Scientist: The target is an SCP2 domain-containing protein from Actinomycetes: MTPAVLRDLVNADEALVRRGRLVRGTVRIDVGGERWYLTIEQGRIAEAGTEVPGGAQTRLSLSAGQEEWDAFWEAEPRPGHHDLMALLRRRVLTVEGDTHLFMSHLRYIKDVLEKPRSVATRRIPS

The starting antibody Fv, numbered sequentially along each chain, is: VH: EVQLVESGAEVKKPGSSVKVSCMASGGKIEHHVNSWVRQAPGQGLEWMGGIFPFLDDTNYAQKFQGRVTITADASTSTVYMELSSLRSEDTAVYYCARGLSTKVIRGVAGPLGVWGQGTTVTVSS VL: QSALTQPASLSGSPGQSITISCSGSSSDFGGDADFSWYQQHPGKAPKLIIYDNTKRPSGVSDRLSGSKSGTTASLTISGLQAEDEADYYCSSEDSSNRRVFGGGTKLTVL

Predicted complex (target, then binder):
């Protein structure tokens, strides 16, 4: 999973883009040691990458370890790994910055961050 | 700018319960950590517990586990603390406090930025 | 007894600097604990003066500064004034995500 793939998955879902029509600004996702920057314009991800976007302050960051994101992005994640709120209650996710943006647009942010599940490889028992 | 206004003083008998209210003058209470801290006469501050409704997260100090219940009613912007099985050593001022809301989502134990005026609860036979 | 230890009282003269210590164990708070400090004047509610070890809320004088080394936090008040006479409490979140207050320090300005 890369920021560019996430952008394409989100932007291909027009219902999701409309749900986020009031969301704008740059959001940082810390995936272990790697930083993803998503510049959102009215729900559409205009830029996605690992480089700090020019001229814009990051409004919000969501940080968790690689292993927590790996578990969260499984096609069928286990209880406690399935929902951003569970990650917050377990203290393995930190949300920092414009927390009003996060709390007011929680459904949109959840749906964006769950998009990697749509291309996750299902583990098949041997 | 946000003010926390607590309910009035109470006099209680041992073995009874008390329920103190804390009404916020602004902001959605569900988006904030809401805590209760007490102070017995001449004593220090003692955290009792808190609630963060957005996370559905409630925690209590071990000393009060089983006797304290903290709840929130978003429709009235009011947080409640109920303490049961009262004893004379529960005589104290009970403060509600609001956690810092601006930069980090933390659990119910975050730093306490805004405080109510305090509610005196006296437990006497 | 609180898991955070403060001196019970301290005194200083106007214009002096004074430092209030606050010590906890790494088993109770860990090496990355964040400390906050509260000032309480007689008959008043506590007021947050330092959070996240070193940060001041808006409206708190820059004469007040916080620092941390391991699980020991310090509050320094420079240029002591009469209005600094109050009770001071340190606080941190323990390993069970519960807030703990120190026993408090009564500061007298002589």
């Amino acid at each position: 999973m890369t920021p560019a793939v996430l952008r394409d998955l989100v932007n291909a879902d027009e219902a999701l883009v409309r749900r986020g029509r009031l969301v704008r600004g740059t959001v940082r996702i810390d995936v272990g040691g790697e930083r993803w920057y998503l510049t959102i314009e009215q729900g559409r991800i205009a830029e996605a990458g690992t480089e700090v976007p020019g001229g814009a302050q990051t409004r919000l960051s969501l940080s968790a370890g690689q292993e927590e994101w790996d578990a969260f992005w499984e096609a069928e994640p286990r209880p406690g790994h399935h929902d951003l709120m569970a990650l917050l209650r377990r203290r393995v996710l930190t949300v920092e910055g414009d927390t009003h943006l996060f709390m007011s647009h929680l459904r949109y942010i959840k749906d964006v961050l769950e998009k990697p599940r749509s291309v996750a490889t299902r583990r098949i028992p041997s | 700018e946000v003010q926390l206004v607590e309910s009035g003083a109470e006099v209680k008998k041992p073995g009874s319960s008390v329920k103190v209210s804390c009404m916020a003058s602004g902001g959605k209470i569900e988006h904030h950590v809401n805590s209760w801290v007490r102070q017995a006469p001449g004593q220090g501050l003692e955290w009792m517990g808190g609630i963060f409704p957005f996370l559905d997260d409630t925690n209590y100090a071990q000393k009060f586990q089983g006797r304290v219940t903290i709840t929130a009613d978003a429709s009235t912007s009011t947080v409640y603390m109920e303490l049961s099985s009262l004893r004379s050593e529960d005589t104290a001022v009970y403060y509600c406090a609001r956690g810092l809301s601006t930069k980090v989502i933390r659990g119910v134990a975050g730093p306490l930025g805004v405080w109510g005026q305090g509610t005196t609860v006296t437990v006497s036979s | 007894q609180s898991a955070l230890t403060q001196p019970a009282s301290l005194s200083g003269s106007p214009g002096q600097s004074i430092t209030i210590s606050c010590s906890g164990s790494s088993s109770d708070f860990g090496g990355d604990a964040d400390f906050s400090w509260y000032q309480q004047h007689p008959g008043k509610a506590p007021k947050l003066i330092i959070y996240d070890n070193t940060k001041r809320p808006s409206g708190v004088s820059d004469r007040l500064s916080g620092s941390k080394s391991g699980t020991t936090a310090s509050l320094t008040i420079s240029g002591l004034q009469a209005e600094d006479e109050a009770d001071y409490y340190c606080s941190s979140e323990d390993s069970s995500n519960r807030r703990v207050f120190g026993g408090g320090t009564k500061l007298t300005v002589l």

All structures and binding effects here are computed, not measured.

What happens with heavy F54→M and L55→F?

Colleague: The variant ranks far worse. In the parent, heavy F54 nestles against target M85, F102, M103 and L106, while heavy L55 contacts target L88 and makes a backbone hydrogen bond to R89. The variant has no reliable placement, and neither substitution can be singled out.

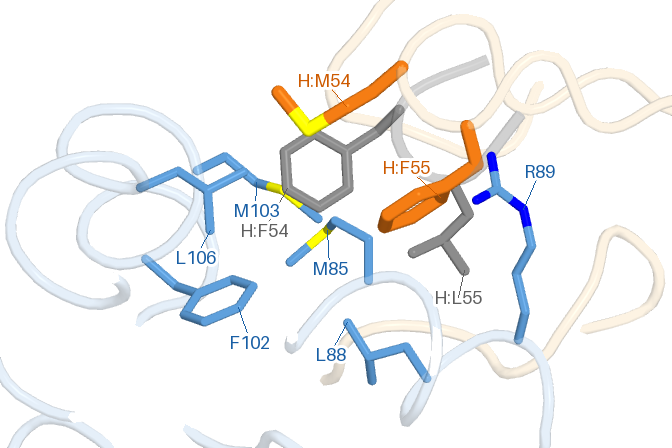
Heavy F54→M and L55→F near target M85, L88 and F102, with old side chains gray, new ones orange and target residues blue. The close-ups each come from a single predicted structure, whose polar contacts are dashed; the text follows the consensus of the predictions, so the two can differ.

Scientist: And heavy L55→N alone?

Colleague: It is far inferior by the score, with no dependable binding pose. Asparagine resembles leucine in size but is polar, so it probably makes a poor partner for target L88.

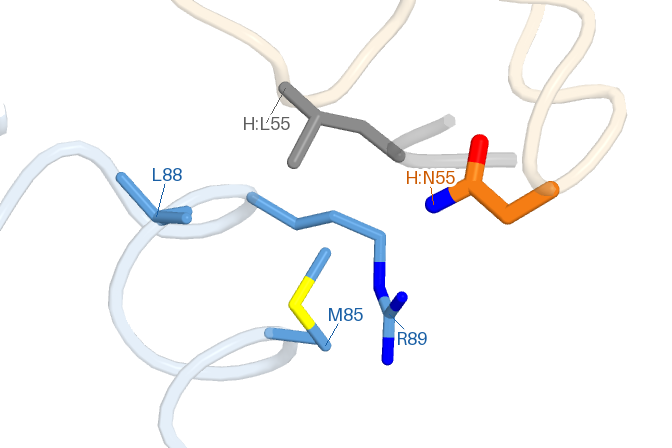
Heavy L55→N, overlaid on the parent's pose, near target M85, L88 and R89.

Scientist: What about heavy H32→Y with I105→L?

Colleague: This ranks better and becomes the parent. Heavy Y32 rests against target H100, where histidine had no steady contact. Heavy L105 keeps isoleucine's backbone hydrogen bond to target V95 and its packing against V95, T99 and F102, adding L88 and M103. Heavy F52 also gains contact with target M103. Fuller packing may explain the gain, though the credit cannot be divided.

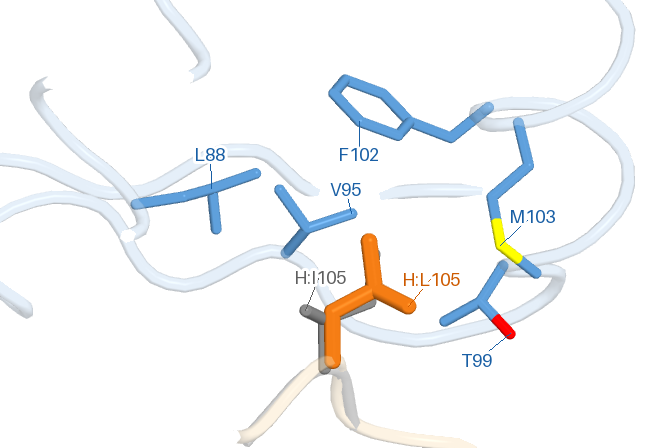
Heavy I105→L among target L88, V95, T99, F102 and M103.

Scientist: How do heavy F52→V and V104→I fare?

Colleague: The modelled interaction gets much weaker, and the pose becomes uncertain. Heavy F52 in the parent lies against target M103, and heavy V104 against target E96. Losing the ring or enlarging the valine could be responsible.

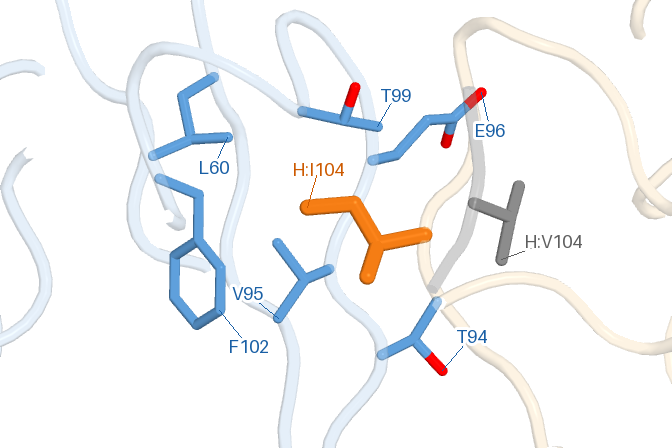
Heavy V104→I near target T94, V95 and E96.

Scientist: What does heavy F54→L do?

Colleague: It ranks far worse, with no trustworthy pose. Leucine is still hydrophobic, so the patch formed by target M85, F102, M103 and L106 seems to need phenylalanine's broad, flat ring.

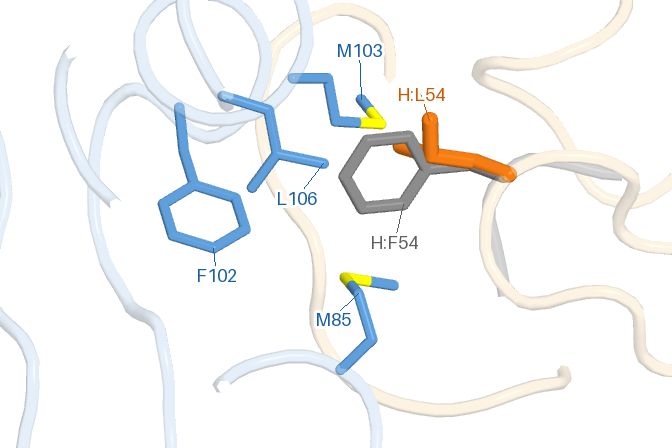
Heavy F54→L, overlaid on the parent's pose, near target M85, F102, M103 and L106.

Scientist: And heavy H31→F with T102→A?

Colleague: That variant is superior by the score and is carried forward. Heavy F31 retains histidine's contacts with target H100 and M103 and adds S104, perhaps because a larger, nonpolar ring covers the helix better. Heavy A102 keeps the hydrogen bond to target T99, which uses the backbone. Heavy L55 loses its packing against target L88. Neither substitution's share is isolated.

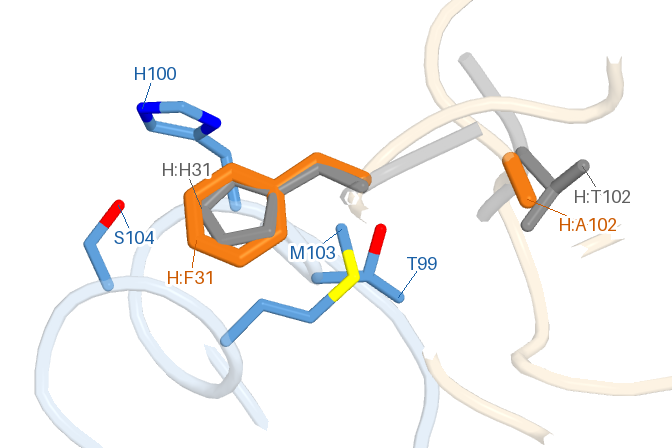
Heavy H31→F and T102→A beside target T99, H100, M103 and S104.

Scientist: What comes of heavy F52→Y and L105→V?

Colleague: The variant is far inferior by the score and cannot be placed with confidence. Tyrosine adds a hydroxyl to the ring that meets target M103, while valine may be too short to span target L88, V95, T99, F102 and M103. Either could matter.

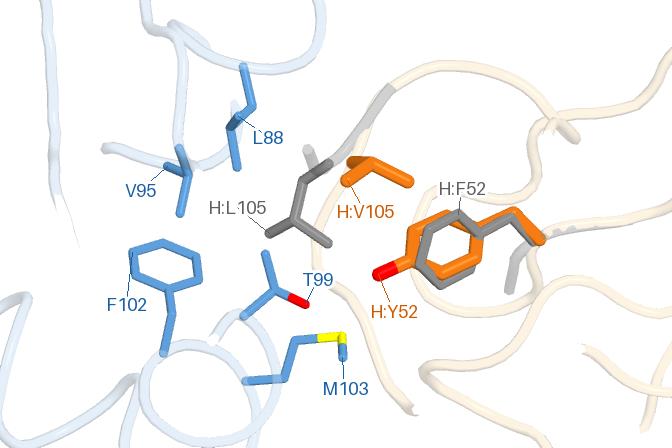
Heavy L105→V and F52→Y, overlaid on the parent's pose, near target L88, V95 and M103.

Scientist: How about heavy F31→Y and F54→H?

Colleague: The modelled interaction weakens sharply, leaving no reliable pose. Both rings become more polar, one at target H100, M103 and S104, the other at the hydrophobic patch around target F102. Burying polar atoms may be costly, but the two effects are inseparable.

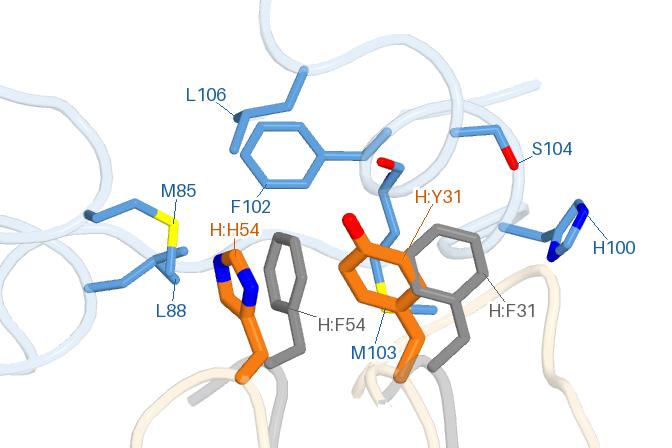
Heavy F54→H and F31→Y, overlaid on the parent's pose, near target M85, H100, F102 and M103.

Scientist: What does light N97→D give?

Colleague: It ranks better, making it the new parent. Asparagine has no steady target contact, whereas aspartate just grazes target R91. Heavy R106 also comes close to that arginine, so the negative charge may ease repulsion between the two positive ones.

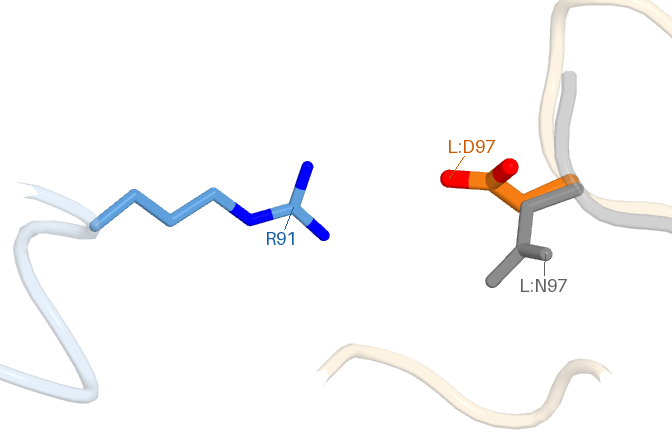
Light N97→D near target R91.

Scientist: And heavy T58→I?

Colleague: It ranks about the same, so the parent stays. Neither side chain steadily touches the target. Heavy S101 loses a hydrogen bond to target H100, at no evident cost.

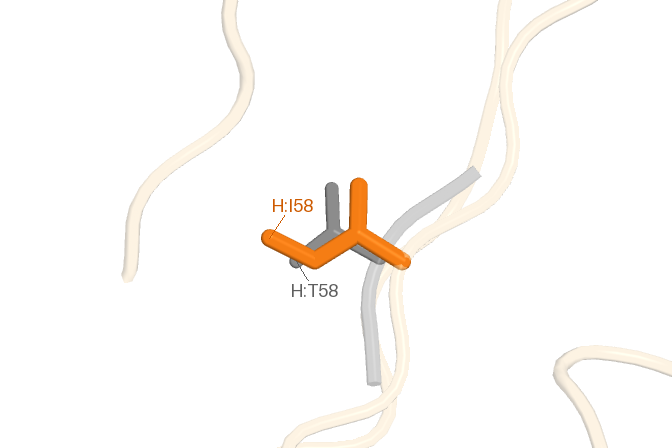
Heavy T58→I, with no target residue close enough to draw.

Scientist: What about heavy G99→A?

Colleague: It ranks far worse. Neither residue has steady target contact, yet heavy F31 and S101 both lose touch with target H100. Those losses may not be the whole explanation: the added methyl could disturb the shape of CDR-H3.

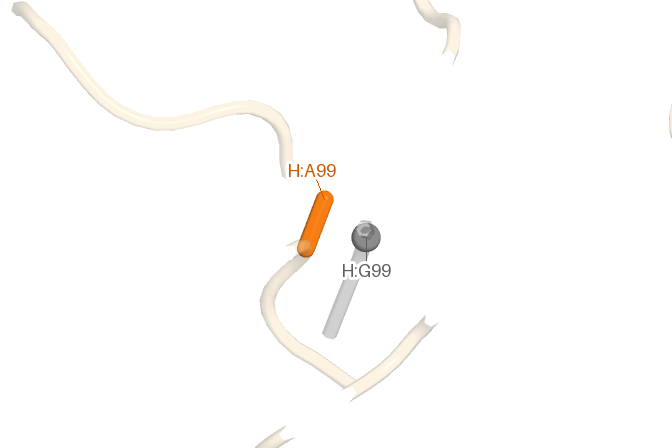
Heavy G99→A, with no target residue within drawing range.

Scientist: How do light D32→S and D97→N fare?

Colleague: The modelled interaction becomes much weaker. Light position 32 has no steady target contact either way, and reverting light 97 removes the slight touch on target R91. Losing negative charge may hurt, consistent with the earlier gain at 97, but the contacts hardly explain so large a drop.

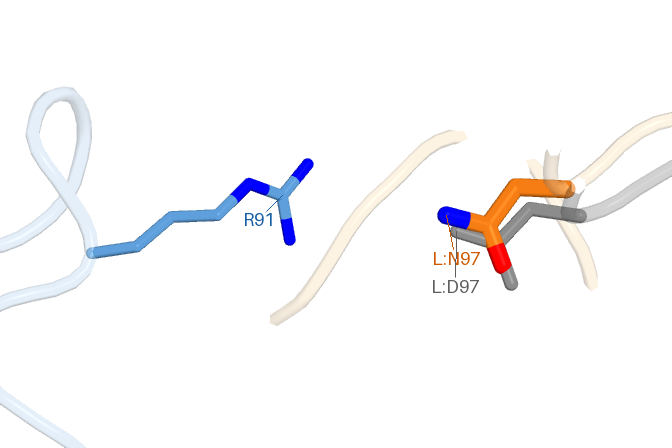
Light D97→N near target R91.

Scientist: And heavy S101→P with A109→V?

Colleague: The variant is superior by the score and takes over as parent. Proline trades serine's hydrogen bond to target H100 for a glancing contact, while heavy 109 has no steady contact before or after. The close approach of heavy R106 to target R91 eases. Less repulsion or a stiffer loop might help, though neither substitution is tested alone.

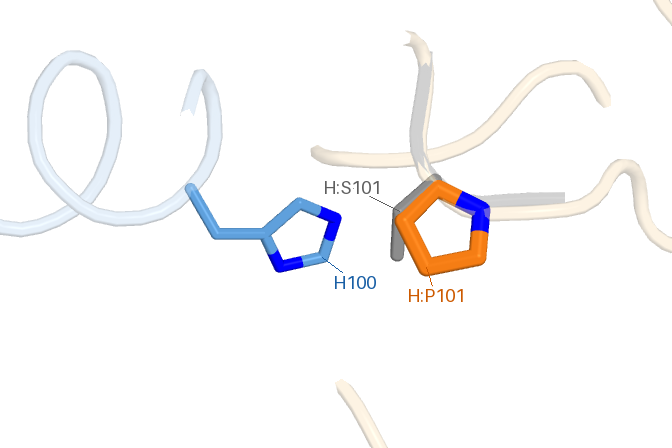
Heavy S101→P beside target H100.

Scientist: What happens with heavy P101→L and L105→S?

Colleague: It ranks far worse and has no dependable pose. Proline only brushes target H100 but constrains the backbone, and small, polar serine is unlikely to replace leucine's packing around target V95 and F102. Both substitutions may contribute.

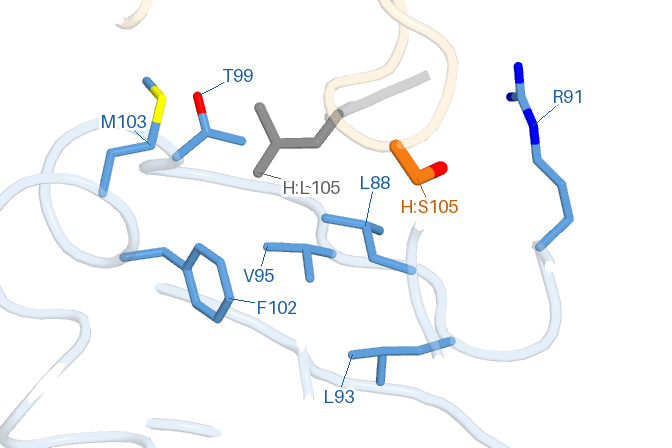
Heavy L105→S, overlaid on the parent's pose, near target L88, V95, F102 and M103.

Scientist: And heavy Y32→F with R106→G?

Colleague: This is far inferior by the score. Phenylalanine loses tyrosine's packing against target H100, and glycine loses arginine's faint contact with target R91. The missing hydroxyl or a looser loop could be at fault.

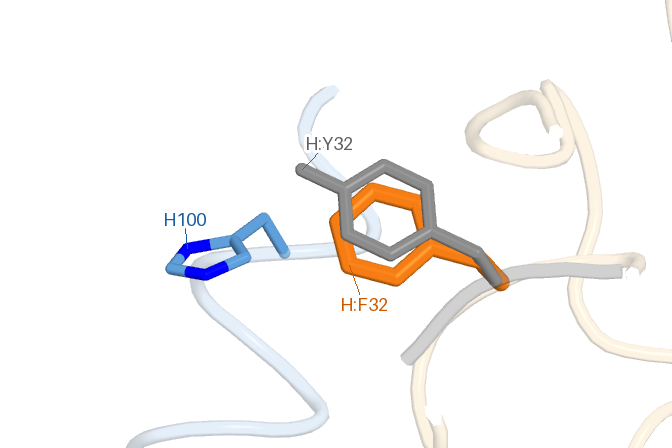
Heavy Y32→F beside target H100.

Scientist: Which design comes out best overall?

Colleague: The one carrying heavy H31→F, H32→Y, S101→P, T102→A, I105→L and A109→V, plus light N97→D. It ranks far better than the start, with a confidently predicted interface: VH: EVQLVESGAEVKKPGSSVKVSCMASGGKIEFYVNSWVRQAPGQGLEWMGGIFPFLDDTNYAQKFQGRVTITADASTSTVYMELSSLRSEDTAVYYCARGLPAKVLRGVVGPLGVWGQGTTVTVSS VL: QSALTQPASLSGSPGQSITISCSGSSSDFGGDADFSWYQQHPGKAPKLIIYDNTKRPSGVSDRLSGSKSGTTASLTISGLQAEDEADYYCSSEDSSDRRVFGGGTKLTVL

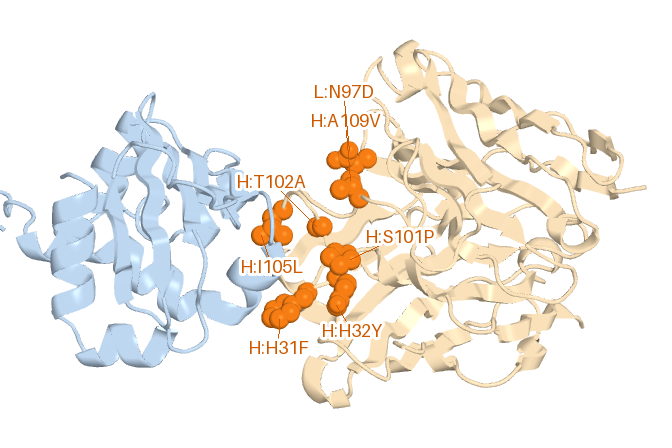
The final complex, with the target pale blue, the binder pale orange and substituted side chains as orange spheres.

Scientist: So what does this target want from a binder?

Colleague: The predictions favor hydrophobic coverage around target M103. Heavy F54 covers target M85, F102, M103 and L106, and heavy L105 spans target L88, V95, T99, F102 and M103. Around them, heavy F31 meets target M103 and S104, heavy F52 meets M103, heavy Y32 meets H100, and heavy L55 again meets L88.

CDR-H3 supplies backbone hydrogen bonds from heavy A102, K103 and L105 to target T99, G97 and V95 respectively, while heavy V104 rests on target E96. An acidic residue at light 97, near target R91, is also favored.

The predictions argue against leucine at heavy 54, asparagine at heavy 55 and alanine in place of heavy G99. Smaller or more polar residues at heavy 52 and 105 also look risky, though that evidence comes only from paired substitutions.